The target is a phage tail protein from Lactobacillus, with this sequence: MKQATLKASNVLNRDFTIKDTGANVKILATSLNKIFGATNKLSAEVDKGKDHTWVDYSLVIADQVYSGLVELLHLDKEDAKKLEENMSYSEVFDFYKKMVNDFLQMEVPEVNTLNLDSTENEGEKQDPKEQED

The starting binder is a nanobody (VHH), with this sequence: QVQLVESGGGLVQAGGSLRLSCAASGFTLGGNFAHWYRQAPGKEREWVAAIFWGDGFTHYADSVKGRFTISRDNAKNTVYLQMNSLKPEDTAVYYCNVIHFRRSGRVRSYWGQGTQVTVSS

Predicted starting complex, target first:
């Protein structure tokens, strides 16, 4: 049985170990589907000409990650707030990503947030070379 | 130059199978979202299937669930749609769509020209 642990005792006064039970797999898969829905909405807007960035996608992904973890970890309202406000997002995201990788054999889309000050270098002058990524 | 080229469409009898391909050039398909859409005559374009970067995260419209499988071959820079148990209602032009997360931080949407699938009764 596969498992993953979120070390949260500094913030929530306990650690969480989640196993790949059928119930947990269903919750995780549903959460991942909600990420898909949220990013699809943004992609439809891009298709209509709206100028979205990786930051926009990262924000909607983060919202769904937190919502899924609230359900998966059975957090009450106060602990959900502490998780979001007081715990490192990168630790939270790595925990979610590990479960998706190990329990579902899938990947979570990762979007690197570029330094906003460097967006001046992302103007039309950079587009052709950036397309080759 | 970015390009998506669909192929593999054709005429097939009900109950038959087809495999569509979408070959990407001008960018690396891995790390991006790929979708299949279809549009029947006189109808709005509808979403069919999606695959995210990595392997195995797939999502399907209810009308094709269990019959269609989306997959990806990163070495060939190609997305596939395996269509089984085809019905006349599956008759449409099938389009490949990719949402490209560029290193600049900008997001772009690319479309292929489409490939016709016709399912006879």

Residues are numbered sequentially along each chain. The binder's CDR2 loop covers a hydrophobic patch formed by target Leu32, Phe36, Met106 and Pro109. Its CDR3 loop pairs backbone to backbone with target His52 and Trp54, lies against target Tyr57 and reaches several acidic side chains. Nothing here is measured experimentally: structures and binding effects are computational predictions. Each candidate is made from, and compared with, the best design so far, called the template.

Do glycine 30 to serine, phenylalanine 33 to proline, phenylalanine 52 to leucine and arginine 102 to leucine make this a weaker binder?

Yes, it is predicted to be weaker, and the template stays. The candidate has no reliable placement. In the template, Phe33 and Phe52 both meet target Pro109, so losing both rings may matter, though no substitution is tested alone.

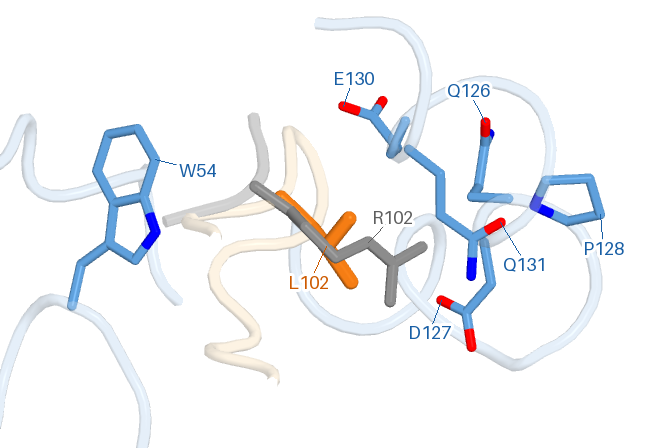
Arginine 102 to leucine is overlaid on the template's pose, with the old side chain gray, the new one orange and target residues, including Trp54 and Asp127, blue. Dashes in these pictures mark polar contacts in a single prediction; the text follows the consensus of the predictions, so the two can differ.

Do phenylalanine 101 to isoleucine and serine 104 to tyrosine cost us any binding?

Yes, predicted binding falls, and the pose is uncertain. The template's Phe101 nestles among target Trp54, Tyr57 and Val111, while its Ser104 meets target Glu130. Isoleucine may fit that aromatic cluster less well than a flat ring.

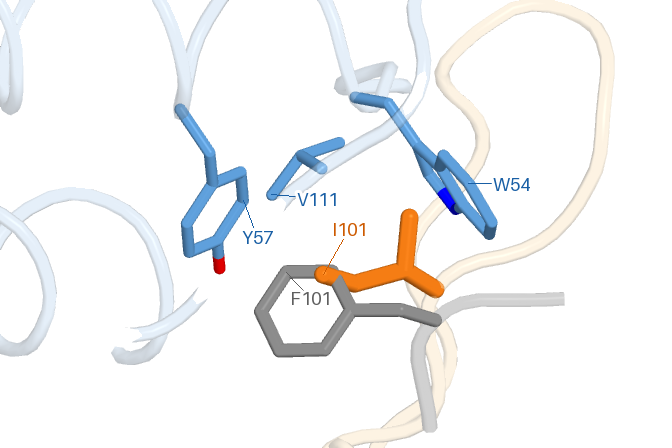
Phenylalanine 101 to isoleucine is overlaid near target Trp54, Tyr57 and Val111.

May I ask whether phenylalanine 52 to glutamate and glycine 105 to asparagine are bad news for binding?

Yes, the prediction is bad news, with no dependable pose. Glutamate would bring a charge against hydrophobic target Phe36 and Pro109. Asparagine might disturb the backbone hydrogen bond between binder Gly105 and target Trp54.

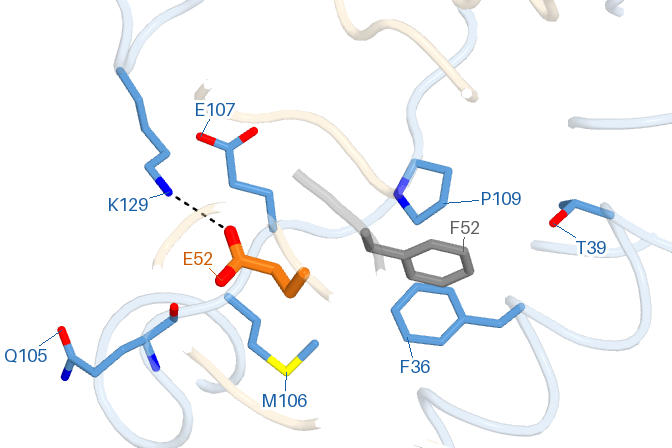
Phenylalanine 52 to glutamate appears with target Phe36, Thr39 and Pro109.

Could you advise whether threonine 28 to leucine, phenylalanine 52 to tyrosine, phenylalanine 101 to leucine and serine 109 to tyrosine weaken or strengthen the grip?

They weaken the modelled grip and leave the placement unclear. Two of the binder's contacting rings change, and a bulky tyrosine replaces the serine that hydrogen-bonds to target Asp47. Any of these could be responsible.

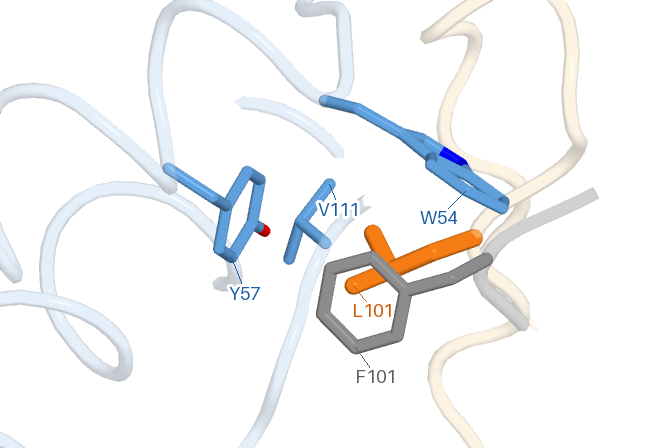
Phenylalanine 101 to leucine is overlaid near target Trp54, Tyr57 and Val111.

Do serine 104 to leucine, glycine 105 to glutamine, arginine 106 to isoleucine and tyrosine 110 to asparagine make the binder weaker?

Yes, it is computed to be weaker, without a trustworthy pose. Isoleucine cannot keep binder Arg106's salt bridge to target Asp51, and replacing the neighboring glycine may strain the backbone pairing.

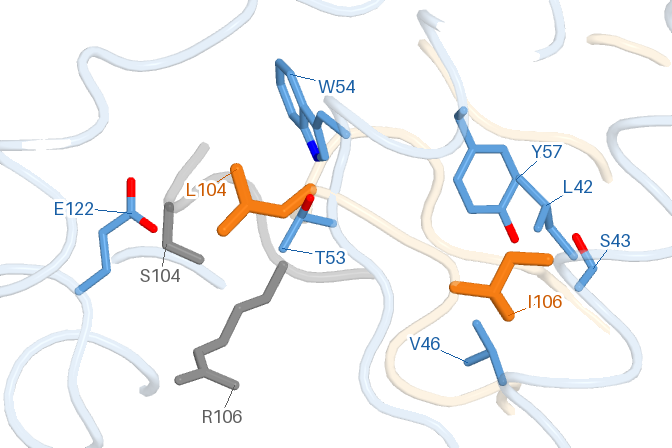
Arginine 106 to isoleucine and serine 104 to leucine are overlaid with target Thr53, Trp54 and Glu122.

Is there a binding cost to glycine 54 to serine, aspartate 55 to tyrosine, histidine 59 to tyrosine and glycine 105 to tryptophan?

Yes, binding is expected to drop, and no clear pose emerges. The template's Gly54 and Asp55 only graze target Glu107, while its His59 rests on target Phe36. Tryptophan in place of the glycine paired with target Trp54 is one plausible cause.

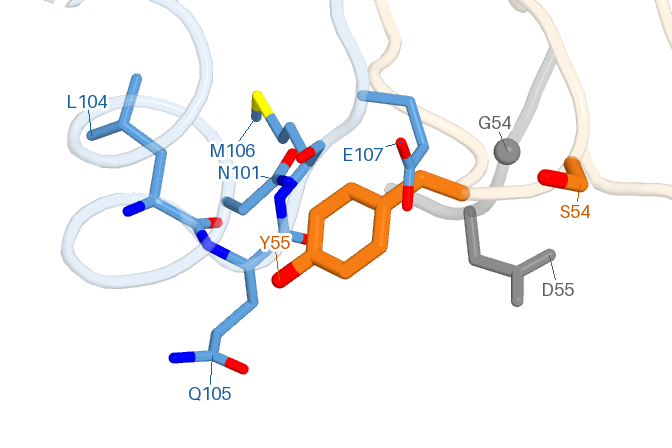
Aspartate 55 to tyrosine and glycine 54 to serine are overlaid near target Met106 and Glu107.

Are histidine 35 to asparagine, glycine 56 to serine, phenylalanine 101 to leucine and arginine 102 to alanine bad news for binding?

Yes, predicted binding is worse, and the arrangement is unresolved. Binder His35 and Gly56 have little contact to lose. Alanine gives up a salt bridge to target Asp127, but the recurring suspect is the missing ring of binder Phe101.

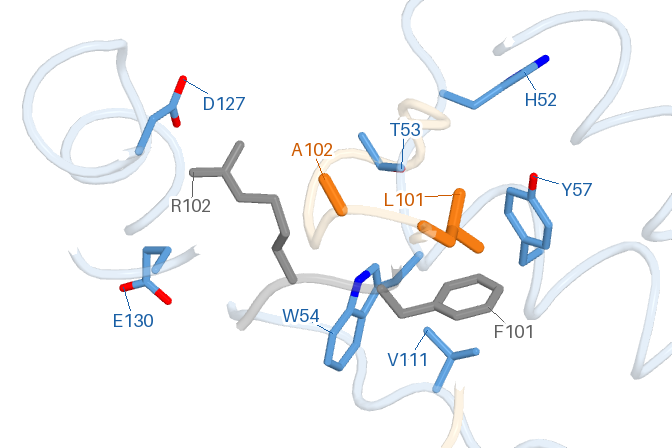
Phenylalanine 101 to leucine and arginine 102 to alanine are overlaid near target Trp54, Tyr57 and Asp127.

Do aspartate 55 to tyrosine and glycine 105 to proline loosen or tighten the grip?

They loosen the predicted grip, so the starting design remains the template. No convincing pose is available, but proline restricts the backbone and lacks an amide hydrogen, which could upset the pairing with target Trp54.

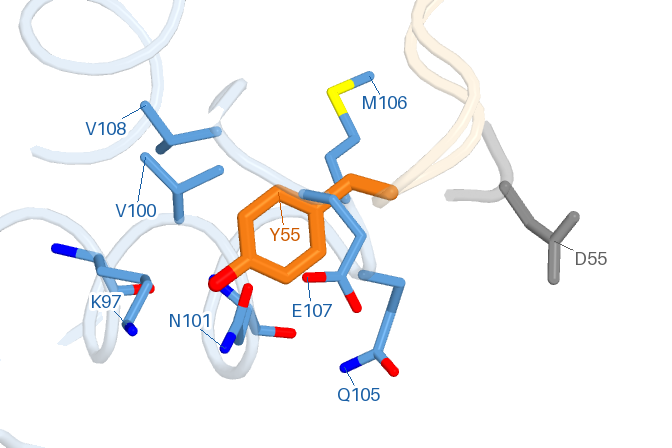
Aspartate 55 to tyrosine is overlaid near target Met106, Glu107 and Val108.

Do glycine 31 to asparagine, glycine 54 to tyrosine, aspartate 55 to serine and arginine 102 to leucine make this a weaker binder?

No, it is predicted to be far stronger, and it becomes the template. In a shifted pose, binder Asn31 hydrogen-bonds to the backbone of target Asn112, and binder Tyr54 lies against target Glu110 and Asn112. Binder Ser55 bonds to the backbone of target Val108 and touches target Glu110. Three nearly idle positions now hold one target loop, and removing aspartate may also ease repulsion from its glutamates.

Binder Leu102 merely brushes target Leu116, giving up arginine's bonds to target Trp54 and Asp127. Elsewhere, binder Val107 gains target Val46, and binder Ser104 loses target Glu130. The new contacts apparently outweigh the losses, though the credit belongs to the set.

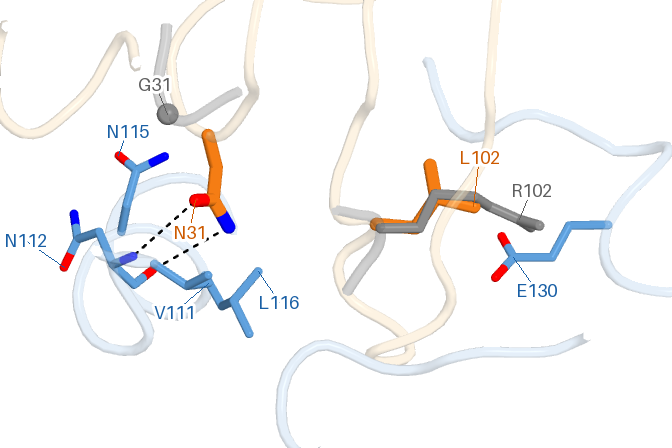
Arginine 102 to leucine and glycine 31 to asparagine appear with target Asn112 and Leu116, the earlier binder overlaid on the candidate's pose.

Do phenylalanine 52 to asparagine and serine 55 to glutamate cost us any binding?

Yes, a great deal in the prediction, and the pose becomes unreliable. Small, polar asparagine probably cannot replace a ring spanning target Phe36, Thr39 and Pro109. Glutamate would put a like charge beside target Glu110 and endanger the bond to target Val108.

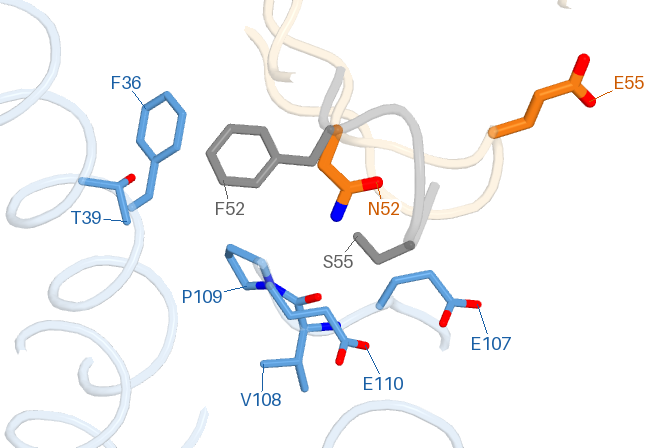
Phenylalanine 52 to asparagine and serine 55 to glutamate are overlaid near target Phe36, Pro109 and Glu110.

May I ask whether phenylalanine 33 to isoleucine and tryptophan 53 to phenylalanine are bad news for binding?

No, the prediction is good news, and both join the template. Binder Ile33 keeps target Tyr57 but releases target Val111, while binder position 53 has no steady contact either way. The smaller side chains may let neighbors settle: binder Asn31, His35 and Tyr54 gain packing against target Asn112, Phe36 and Val111, respectively.

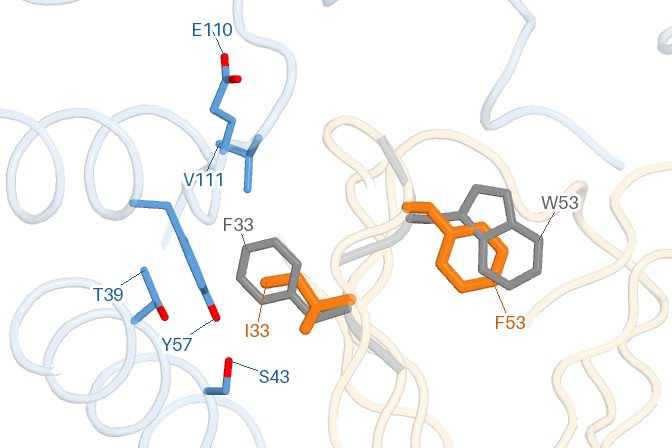
Phenylalanine 33 to isoleucine and tryptophan 53 to phenylalanine appear with target Tyr57, Glu110 and Val111.

Could you advise whether alanine 50 to proline and arginine 103 to lysine weaken or strengthen the grip?

They greatly weaken the computed grip and are dropped. The contacts do not explain why: binder Pro50 still meets target Phe36, and lysine, like arginine, only skims the region around target Asp117. Proline may distort the strand leading into CDR2.

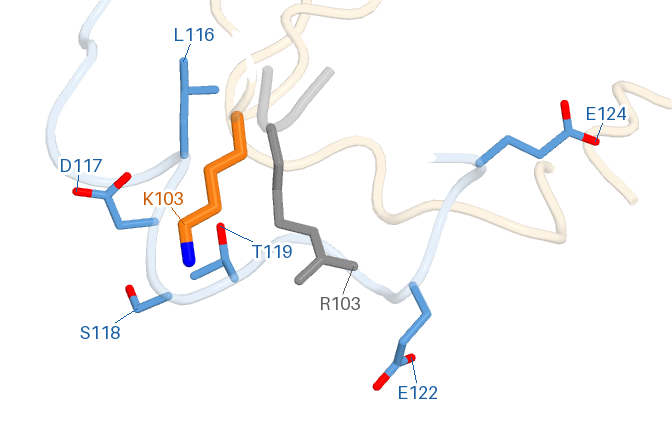
Arginine 103 to lysine appears with target Leu116, Asp117 and Glu122.

Do asparagine 32 to aspartate and arginine 103 to proline make the binder weaker?

No, it is modelled as stronger and becomes the template. The pose shifts, but direct contacts offer little explanation, since binder Asp32 has no lasting partner and binder Pro103 only grazes target Leu116. Proline might stiffen CDR3 in a useful shape.

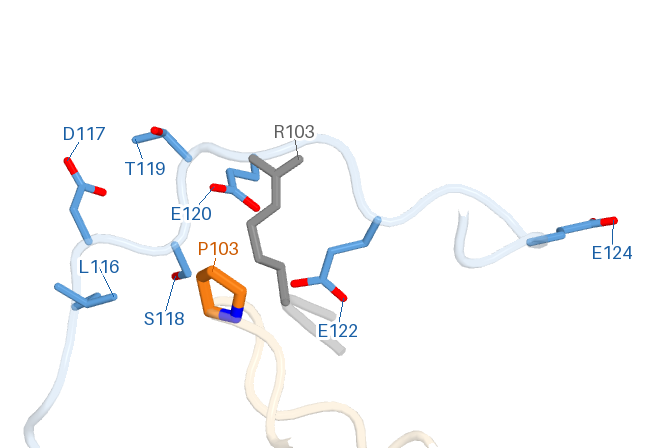
Arginine 103 to proline appears with target Leu116, Asp117 and Glu122.

Is there a binding cost to phenylalanine 52 to valine and arginine 106 to glutamate?

Yes, a large predicted cost, with no credible placement. Valine probably covers less of the hydrophobic patch than phenylalanine, which by now also reaches target Val111. Glutamate would turn the salt bridge with target Asp51 into a repulsion.

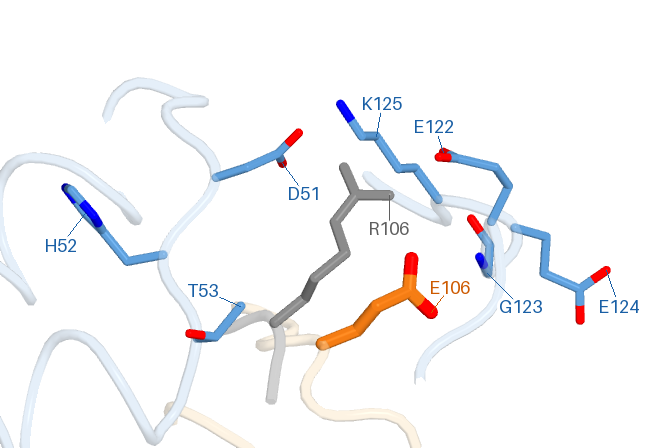
Arginine 106 to glutamate appears with target Asp51, His52 and Thr53.

Are tyrosine 54 to glycine and serine 55 to glycine bad news for binding?

Yes, very bad news for predicted binding. The glycines lose the packing along target Glu110, Val111 and Asn112 and the hydrogen bond to target Val108. As the pose shifts, binder Phe57 also leaves target Val108. Binder Phe53 moves onto target Glu110 and Val111 without making up the loss, which supports the value of the tyrosine and serine as a pair.

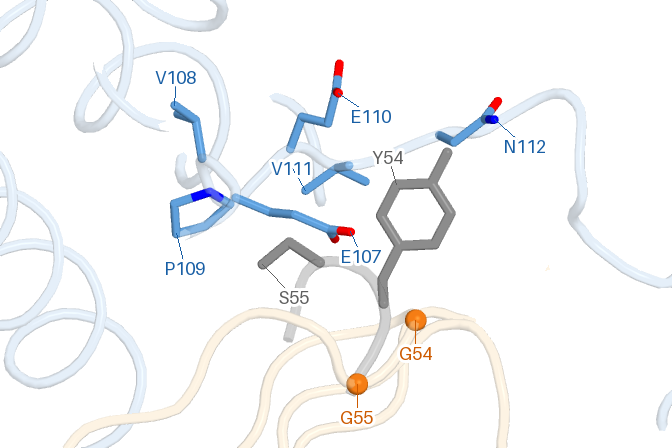
Tyrosine 54 to glycine and serine 55 to glycine appear with target Glu107 through Asn112.

Do isoleucine 33 to valine, histidine 35 to lysine, tyrosine 54 to isoleucine and phenylalanine 101 to tyrosine loosen or tighten the grip?

They loosen the modelled grip sharply. Binder Lys35 gains hydrogen bonds to target Asn40 and Ser43, but the pose moves and packing thins. Binder Val33 loses target Tyr57, binder Ile54 keeps only target Asn112, and binder Tyr101 loses target Trp54. Packing at target Val108 and Asp47 also suffers. The new bonds apparently cannot repay so much lost contact.

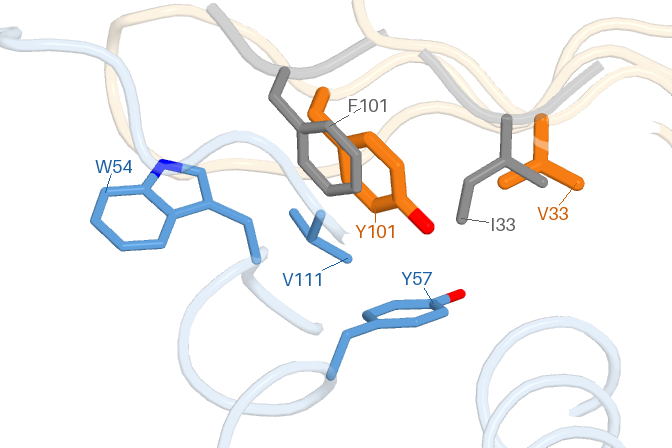
Phenylalanine 101 to tyrosine and isoleucine 33 to valine appear with target Trp54, Tyr57 and Val111.

Do phenylalanine 57 to tyrosine and serine 109 to lysine make this a weaker binder?

Yes, it is predicted to be weaker, and the template stays. Binder Tyr57 keeps the same neighbors as phenylalanine. Lysine trades serine's hydrogen bond to target Asp47 for a salt bridge, but the pose shifts and binder Trp111 stops resting against that aspartate. The long lysine may crowd the site, or the added hydroxyl may suit the hydrophobic patch poorly.

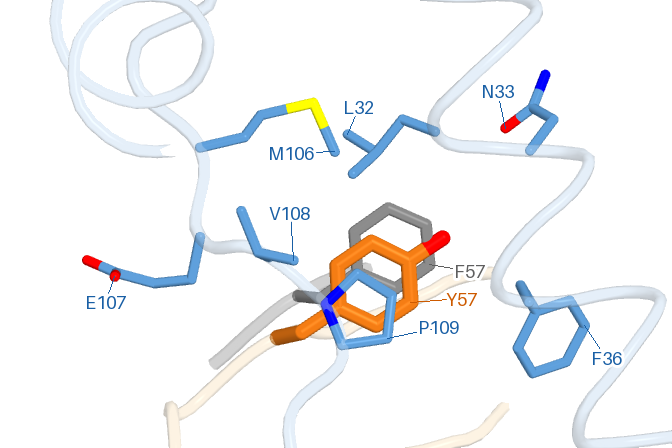
Phenylalanine 57 to tyrosine appears with target Leu32, Phe36, Met106 and Pro109.

The best design overall, predicted to bind far better than the start and with a confidently modelled interface, is: QVQLVESGGGLVQAGGSLRLSCAASGFTLGNDIAHWYRQAPGKEREWVAAIFFYSGFTHYADSVKGRFTISRDNAKNTVYLQMNSLKPEDTAVYYCNVIHFLPSGRVRSYWGQGTQVTVSS

It carries glycine 31 to asparagine, asparagine 32 to aspartate, phenylalanine 33 to isoleucine, tryptophan 53 to phenylalanine, glycine 54 to tyrosine, aspartate 55 to serine, arginine 102 to leucine and arginine 103 to proline.

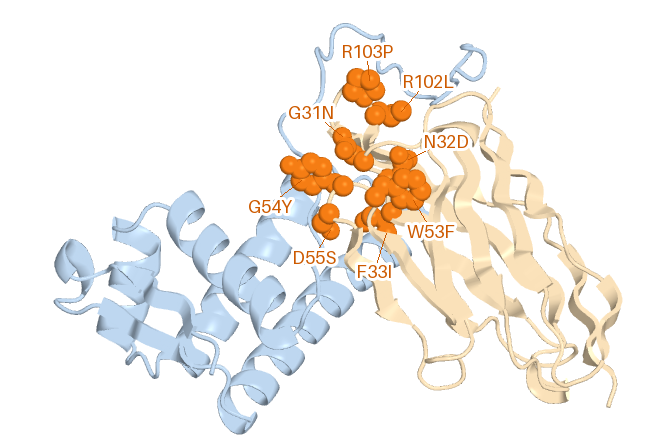
The final complex shows the target in pale blue and the binder in pale orange, with side chains that differ from the start as orange spheres.

What, then, does this target want from a binder?

The predictions favor phenylalanines at binder positions 52 and 57 over target Phe36 and Pro109, and another at 101 against target Trp54, Tyr57 and Val111, with binder Ile33 alongside. They favor holding the target loop from Val108 to Asn112 with an aromatic side chain and small, neutral hydrogen-bonding ones, as binder Tyr54, Ser55 and Asn31 do. They also favor keeping the backbone pairing of binder Gly105 and Val107, a positive binder Arg106 facing target Asp51, and binder Ser109 and Trp111 bonding to target Asp47.

Because the substitutions come in groups, these preferences are inferences. The predictions argue against replacing binder Phe52, Phe101 or Gly105, placing acids beside target Asp51 or Glu110, and trading broad packing for an extra polar bond.